# Swapping side chains on an antibody against a DUF2007 protein

The target was a DUF2007 domain-containing protein from Planococcaceae.

Target sequence: MLFSKHKCLIYTAFGNEKYYRVVNKLIEYGVSYETVSISRPSLNVNFARNNTTQYDIYVKEEDKHKAQQVIHV

Starting antibody Fv, numbered sequentially along each chain: VH: QVQLVQSGAEVKKPGASVKVSCKASGYNFLDFSINWVRQAPGQGLEWIGWIDPKNGKTKYNEKFKGRVTMTRDTSISTAYMELSRLRSDDTAVYYCATLLFSDDIAEAYWGQGTLVTVSS VL: DIQMTQSPSSLSASVGDRVTITCKASQNIDDGLAWFQQKPGKAPKALIYSASNLFSGVPSRFSGSGSGTDFTLTISSLQPEDFATYYCQQYDTSPKTFGQGTKLEIK

In silico complex, binder last:
Amino acid sequence: MLFSKHKCLIYTAFGNEKYYRVVNKLIEYGVSYETVSISRPSLNVNFARNNTTQYDIYVKEEDKHKAQQVIHV
Amino acid sequence: QVQLVQSGAEVKKPGASVKVSCKASGYNFLDFSINWVRQAPGQGLEWIGWIDPKNGKTKYNEKFKGRVTMTRDTSISTAYMELSRLRSDDTAVYYCATLLFSDDIAEAYWGQGTLVTVSS
Amino acid sequence: DIQMTQSPSSLSASVGDRVTITCKASQNIDDGLAWFQQKPGKAPKALIYSASNLFSGVPSRFSGSGSGTDFTLTISSLQPEDFATYYCQQYDTSPKTFGQGTKLEIK
Repeated sequence: MLFSKHKCLIYTAFGNEKYYRVVNKLIEYGVSYETVSISRPSLNVNFARNNTTQYDIYVKEEDKHKAQQVIHV
Repeated sequence: QVQLVQSGAEVKKPGASVKVSCKASGYNFLDFSINWVRQAPGQGLEWIGWIDPKNGKTKYNEKFKGRVTMTRDTSISTAYMELSRLRSDDTAVYYCATLLFSDDIAEAYWGQGTLVTVSS
Repeated sequence: DIQMTQSPSSLSASVGDRVTITCKASQNIDDGLAWFQQKPGKAPKALIYSASNLFSGVPSRFSGSGSGTDFTLTISSLQPEDFATYYCQQYDTSPKTFGQGTKLEIK
């Protein structure tokens, strides 16, 4: 259990590509994170569900400023 | 008020080393990475690398691999960039910079620049 | 390394003009692009991050757009203080790389 009570949502990514770009930045800079995945139903015919998956990315409160810097530069 | 103050200009011979300092004030030094960028006379900008002041972790542009070392002294909120085995094409203005990004702030700050001249 | 190519290399314009400067990445950088302004003898000044977000205190006449490989900086009504060199920078993929610059001159 990475985080319990003191966590901050720092980014919401839609789709796998954006999600991995963001978390790879956090990994590169050594920032621990936790992800909550929300699968949203969409038209299944000829569409991949991963294109509509929502990923909410959390960090510890103490890492908020570093994470915000890392994902925007 | 946020300020990055760099050490003064330096004149070096080929093969020497230079160490540029960047003293930060007006914000929590440990919270934000310091980037180093250089600009040769009449030329564009070139990224050298960054340092995380909290843990000393660095990432260097591979172009400078083996010649650049970035350090910091957290007790005086100061970052350092050392470039070794200098050659004439290392002549440039060297900048430190940081981005303060939080809920209600998106600001970038740059040092005033340090001219390093490498000549025989 | 990701090459950033700016167009045009130089541009002459008059006060009040609408100016656009483009930046093209050699591969997909998503929205990991910043714009900087630099005047002679001065450190660069950051204008835009994440392709379209203004830094604090940057005038609203500046705007950015684009995603993937093609990006644009727009100045909607050019002011005398806007004559400078403009650089794009990608920060999506290490090493961070800059475009070669666009010099904006008074006509």

Every structure and binding outcome described here was computed, not measured.

## Heavy F101S, light D30Y and light Y91D

In the first candidate, heavy F101 had rested on target Q68, Q69 and H72. Light D30 had paired with target K18 and touched R21, while light Y91 had engaged target K25, H72 and V73. The swaps were predicted to weaken binding severely. No reliable pose emerged, so removing both rings around target H72 was only a possible cause.

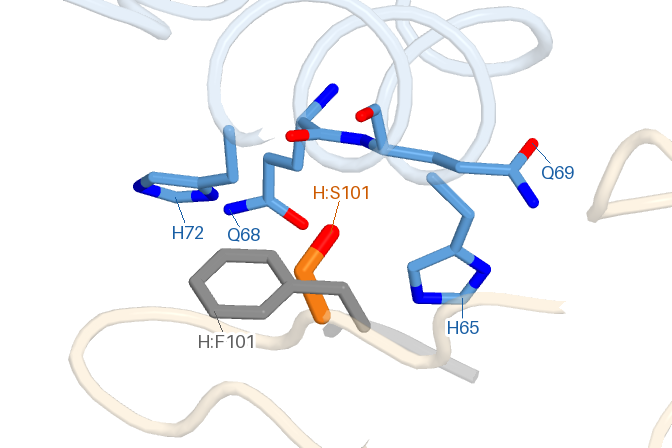
Heavy F101S beside target H65, Q68, Q69 and H72, with the old side chain gray, the new one orange and target residues blue. These views use one predicted model apiece and draw its polar contacts as dashes; the text counts only contacts that most of the models share.

## Heavy L99I

Heavy L99, in CDR-H3, had packed against target V73 and hydrogen-bonded to Q69 through its backbone. Isoleucine was predicted to strengthen binding and entered the working design. Both contacts survived, and light Y49 now reached target V73 too. Branching closer to the backbone may have suited this hydrophobic spot.

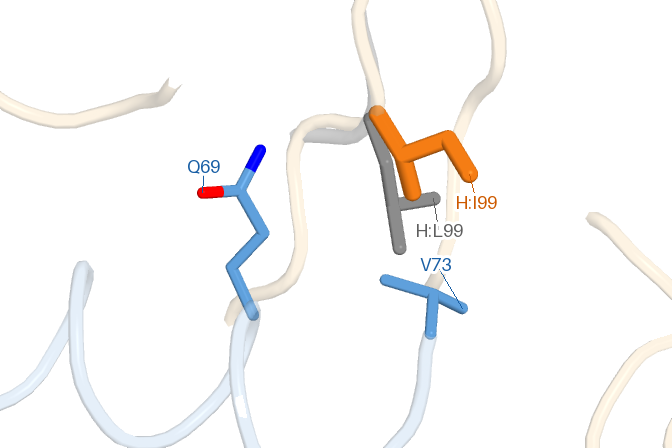
Heavy L99I with target Q69 and V73.

## Heavy S33N and light Y91K

Heavy S33 had hydrogen-bonded to target K66 and Q69. Light Y91 had bonded to target K25 and H72, its ring lying against H72 and V73. This pair was predicted to be advantageous, and both were carried forward. Asparagine kept serine's bonds and added packing on target K66, while lysine traded the ring's contacts for a bond to the target V73 backbone. Either could have supplied the gain.

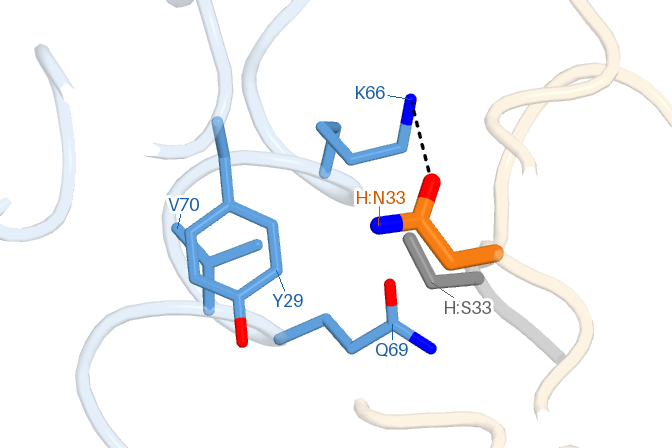
Heavy S33N among target Y29, K66, Q69 and V70.

## Heavy N33S and heavy F101L

Heavy N33 had held target K66 and Q69, and heavy F101 now covered target Q68, H72 and V73. The candidate was predicted to be very damaging. Serine lost target K66, and leucine packed only on H72. A broad ring probably spanned this helical surface better, though the swaps shared the blame.

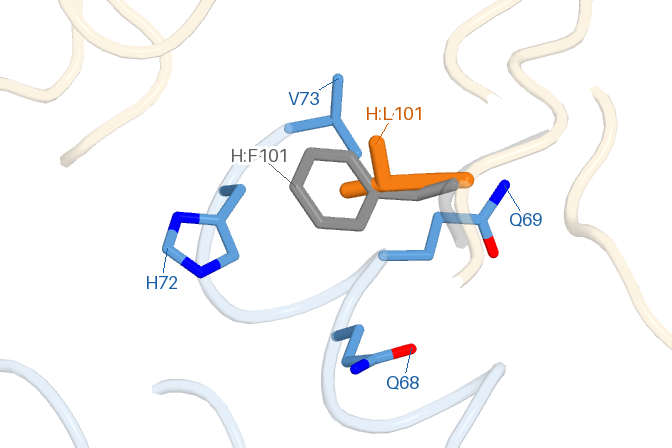
Heavy F101L facing target Q68, Q69, H72 and V73.

## Heavy F32Q and heavy K59H

Heavy F32, in CDR-H1, had leaned on target H65 and Q69, while heavy K59 had only grazed target E28. Binding was predicted to weaken. Glutamine bonded to target Q69 and histidine to E28, but heavy 31 and 32 both let go of H65. The new hydrogen bonds apparently did not repay the lost packing.

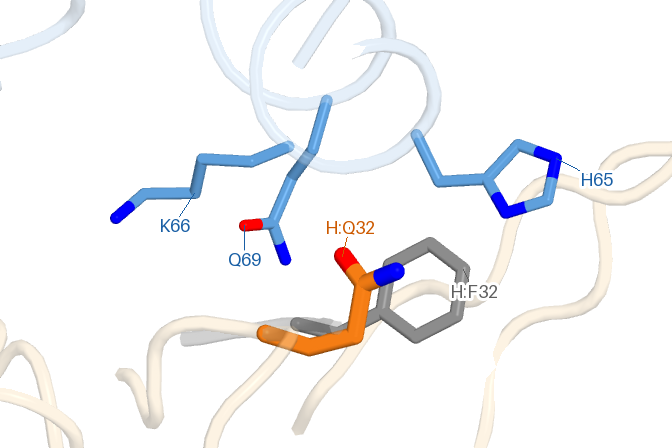
Heavy F32Q near target H65, K66 and Q69.

## Heavy F32L, heavy I99T and light K91R

Heavy F32 had covered target H65 and Q69, heavy I99 had met Q69 and V73, and light K91 had bonded to K25 and V73. These swaps were predicted to weaken binding sharply. Without a dependable pose, the contacts could not explain why, although both heavy swaps reduced nonpolar surface.

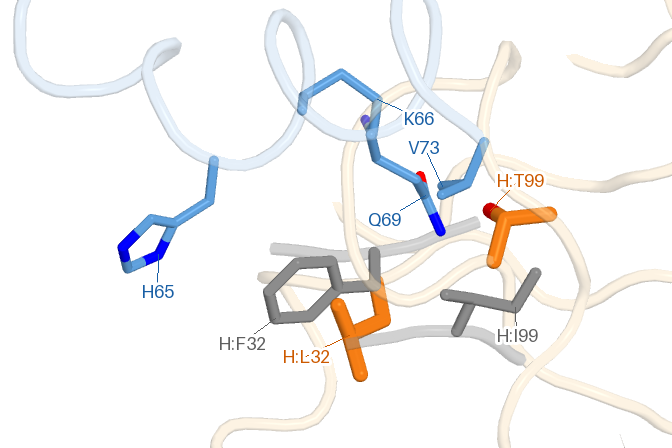
Heavy F32L and I99T, laid onto the earlier design's pose, with target H65, K66, Q69 and V73.

## Heavy W50D, heavy D52Y and light K96Y

Heavy W50 had packed on target Y29, and heavy D52 had formed a salt bridge with target K66. Light K96 had paired with target E28 and bonded to Y29. The combination was predicted to be highly damaging. Aspartate still touched target Y29, and the tyrosines met K66 and Y29, but the salt bridges to K66 and E28 vanished. Losing those charge pairs, along with tryptophan's broad face, was the likely cost.

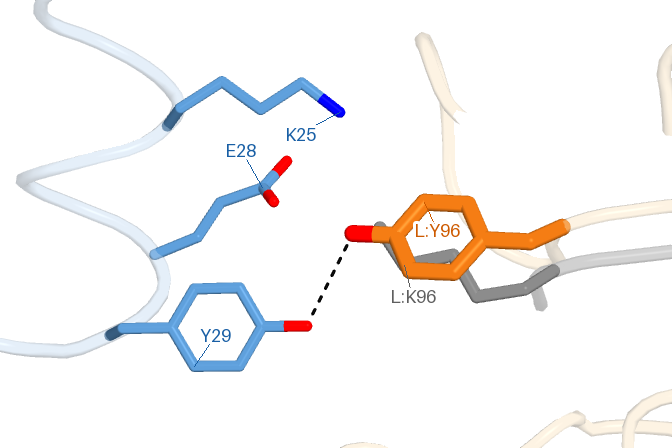
Light K96Y alongside target K25, E28 and Y29.

## Heavy I99W

Heavy I99 had sat against target V73, its backbone bonded to Q69. Tryptophan was predicted to weaken binding. The backbone bond persisted, but neither heavy 99 nor heavy F101 packed on target V73 any longer. A site that accepted leucine and preferred isoleucine seemed ill-shaped for so large a ring.

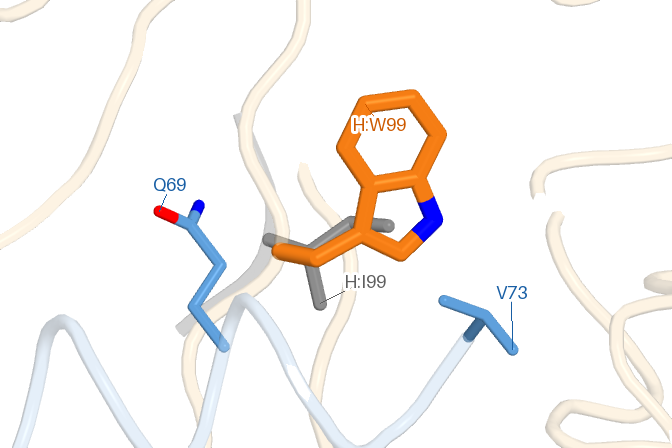
Heavy I99W next to target Q69 and V73.

## Heavy D31N and heavy D52S

Heavy D31 had bonded to and packed on target H65, while heavy D52 had balanced the charge of target K66. Neutralizing both was predicted to weaken binding greatly. Asparagine retained target H65 and added a backbone bond with K66, and serine also bonded to K66. Neutral partners were probably poor substitutes for negative charge near that lysine.

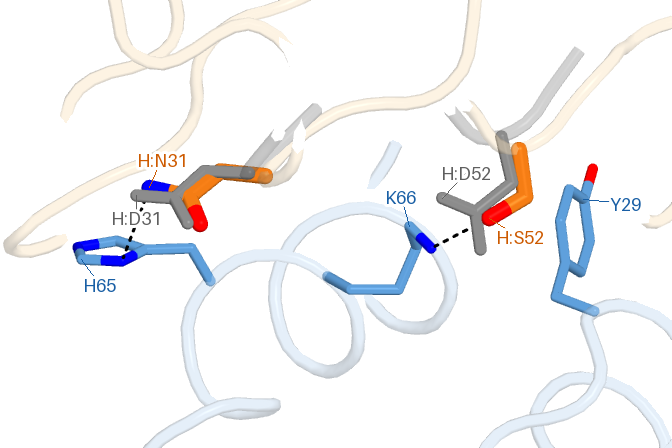
Heavy D31N and D52S with target Y29, H65 and K66.

## Heavy F32I, heavy T98S and light S50T

Heavy F32 had lain against target H65 and Q69, heavy T98 had brushed Q69, and light S50 had bonded to the target H72 backbone. The set was predicted to be damaging. Each replacement kept its predecessor's contacts, leaving no clear explanation, although heavy D31, K54 and K57 loosened their hold.

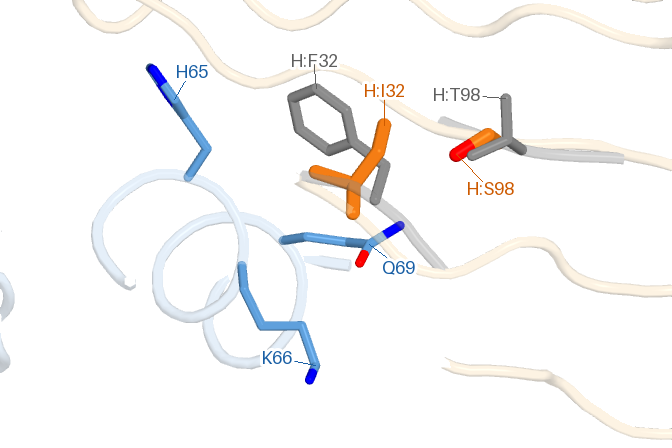
Heavy F32I and T98S beside target H65, K66 and Q69.

## Light I29M

Light I29, in CDR-L1, had scarcely reached target R21. Methionine was predicted to be tolerated, and the working design stayed as it was. The new side chain was just as marginal, suggesting that this position contributed little directly.

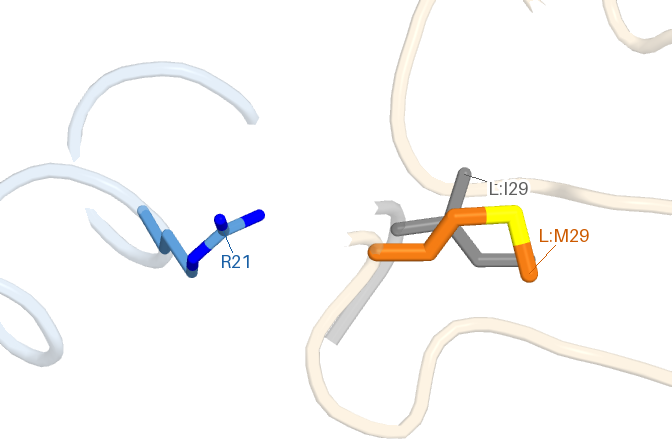
Light I29M near target R21.

## Heavy F32N, light D30Q and light K91F

Heavy F32 had packed on target H65 and Q69, light D30 had met K18 and R21, and light K91 had bonded to K25 and V73. A steep weakening of binding was predicted. Phenylalanine restored ring packing on target H72 and V73, but asparagine hardly reached the target and glutamine lost the K18 salt bridge. Those losses may have outweighed the restored packing.

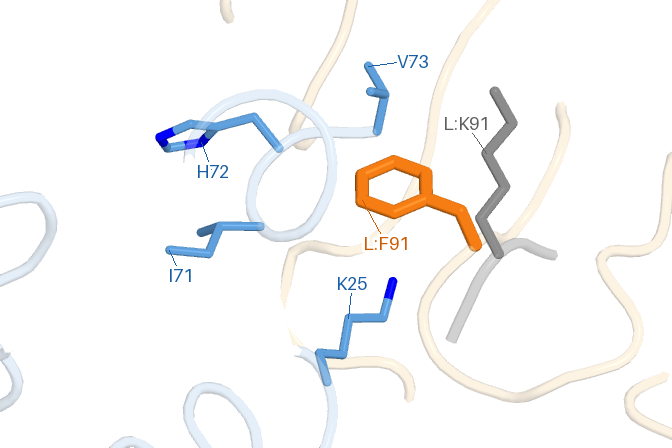
Light K91F amid target K25, I71, H72 and V73.

## Heavy S102A

Heavy S102 had only skimmed target H65 and Q68. Alanine was predicted to leave binding about unchanged and was not adopted. It made no lasting contact, so the serine hydroxyl seemed dispensable. Heavy D31 and F32 also slipped off target H65, while contacts appeared elsewhere, a caution against reading much into any single contact.

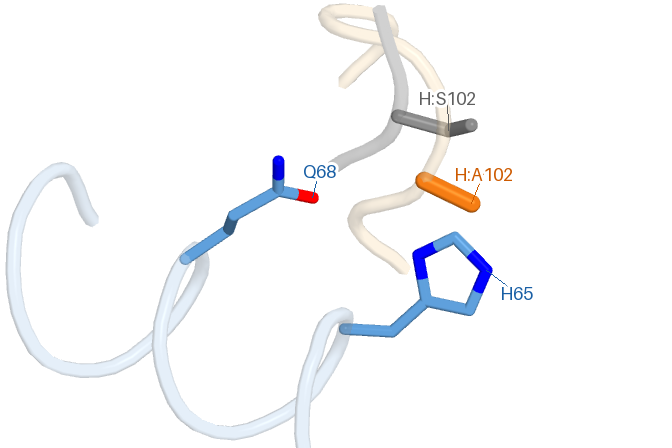
Heavy S102A with target H65 and Q68.

## Heavy D31N and heavy F101L

Heavy D31 had engaged target H65, and heavy F101 had spanned target Q68, H72 and V73. Together, the swaps were predicted to weaken binding. Asparagine made only glancing contacts, and leucine again packed on target H72 alone. The repeated shrinkage hinted that heavy 101 needed a ring, though leucine was never tested by itself.

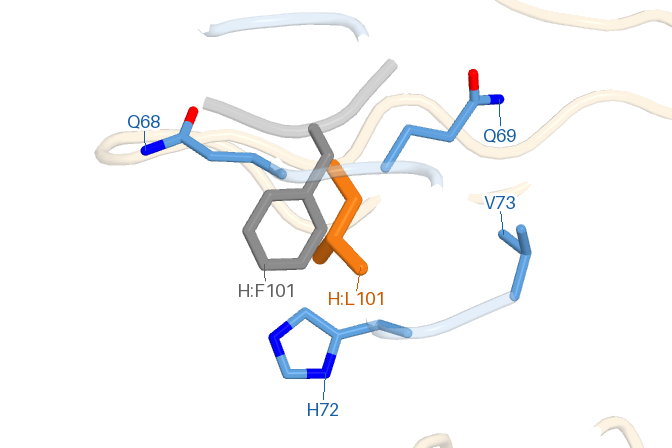
Heavy F101L against target Q68, Q69, H72 and V73.

## Heavy N33R

Heavy N33 had bonded to and packed on target K66, with a backbone bond to Q69. Arginine was predicted to be damaging. It lost those contacts and lay against target Y29 instead. Both serine and asparagine had been able to bond to target K66, whereas a long, positive side chain was probably crowded or repelled there.

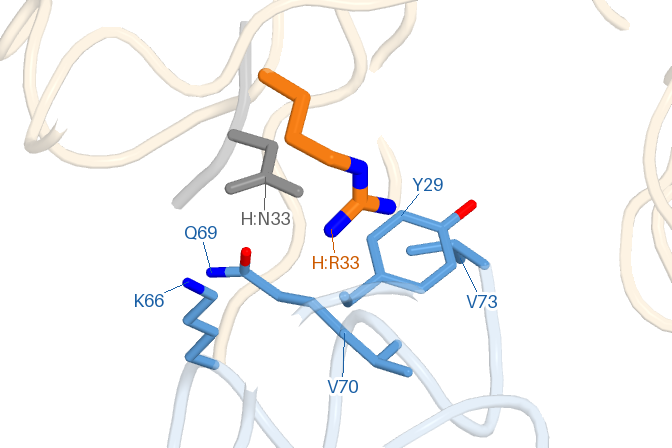
Heavy N33R among target Y29, K66, Q69, V70 and V73.

## Heavy F101Y, heavy S102Y and light D92F

Heavy F101 had covered target Q68, H72 and V73, heavy S102 had grazed H65 and Q68, and light D92 had paired with target R21. This candidate was predicted to strengthen binding and became the working design. Heavy Y101 preserved the ring's packing, and heavy Y102 added packing on target H65. Light F92 bonded to target K25 through its backbone, while light D30 moved its salt bridge from K18 to R21. Wider aromatic coverage plausibly helped, but no swap was isolated.

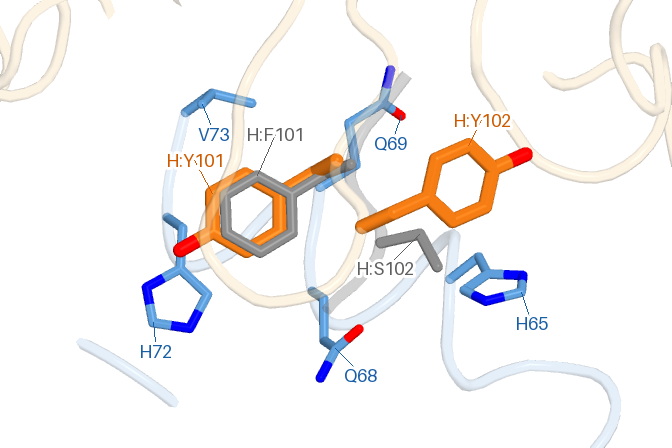
Heavy F101Y and S102Y with target H65, Q68, Q69, H72 and V73.

## What this target wanted

That last candidate was the best overall, with a confidently modelled interface and far stronger predicted binding than the start. It carried heavy S33N, L99I, F101Y and S102Y, plus light Y91K and D92F.

Final sequence: VH: QVQLVQSGAEVKKPGASVKVSCKASGYNFLDFNINWVRQAPGQGLEWIGWIDPKNGKTKYNEKFKGRVTMTRDTSISTAYMELSRLRSDDTAVYYCATILYYDDIAEAYWGQGTLVTVSS VL: DIQMTQSPSSLSASVGDRVTITCKASQNIDDGLAWFQQKPGKAPKALIYSASNLFSGVPSRFSGSGSGTDFTLTISSLQPEDFATYYCQQKFTSPKTFGQGTKLEIK

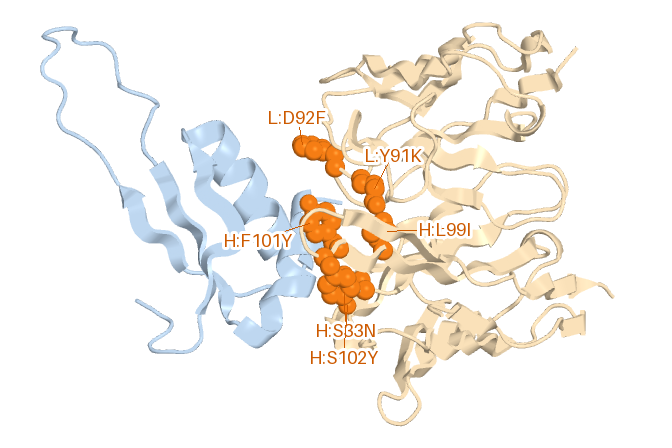
The whole final complex, with the target pale blue, the binder pale orange and side chains that differ from the start as orange spheres.

The predictions favored covering the target stretch from H65 to V73 with rings at heavy 32, 101 and possibly 102. The clearest lessons came from single swaps: isoleucine at heavy 99 against target V73, and a compact polar side chain at heavy 33 beside K66.

Combined swaps suggested keeping heavy W50 on target Y29 and preserving complementary charges: heavy D52 for target K66, light K96 for E28, and light D30 for K18 or R21. Light 91 and 92 held target K25 through their backbones, leaving their side-chain preferences less certain. Light 29 appeared to have latitude.

The predictions disfavored tryptophan at heavy 99, arginine at heavy 33, and combinations that removed the rings at heavy 32 or 101 or the charge at heavy 52, even when new hydrogen bonds appeared in exchange.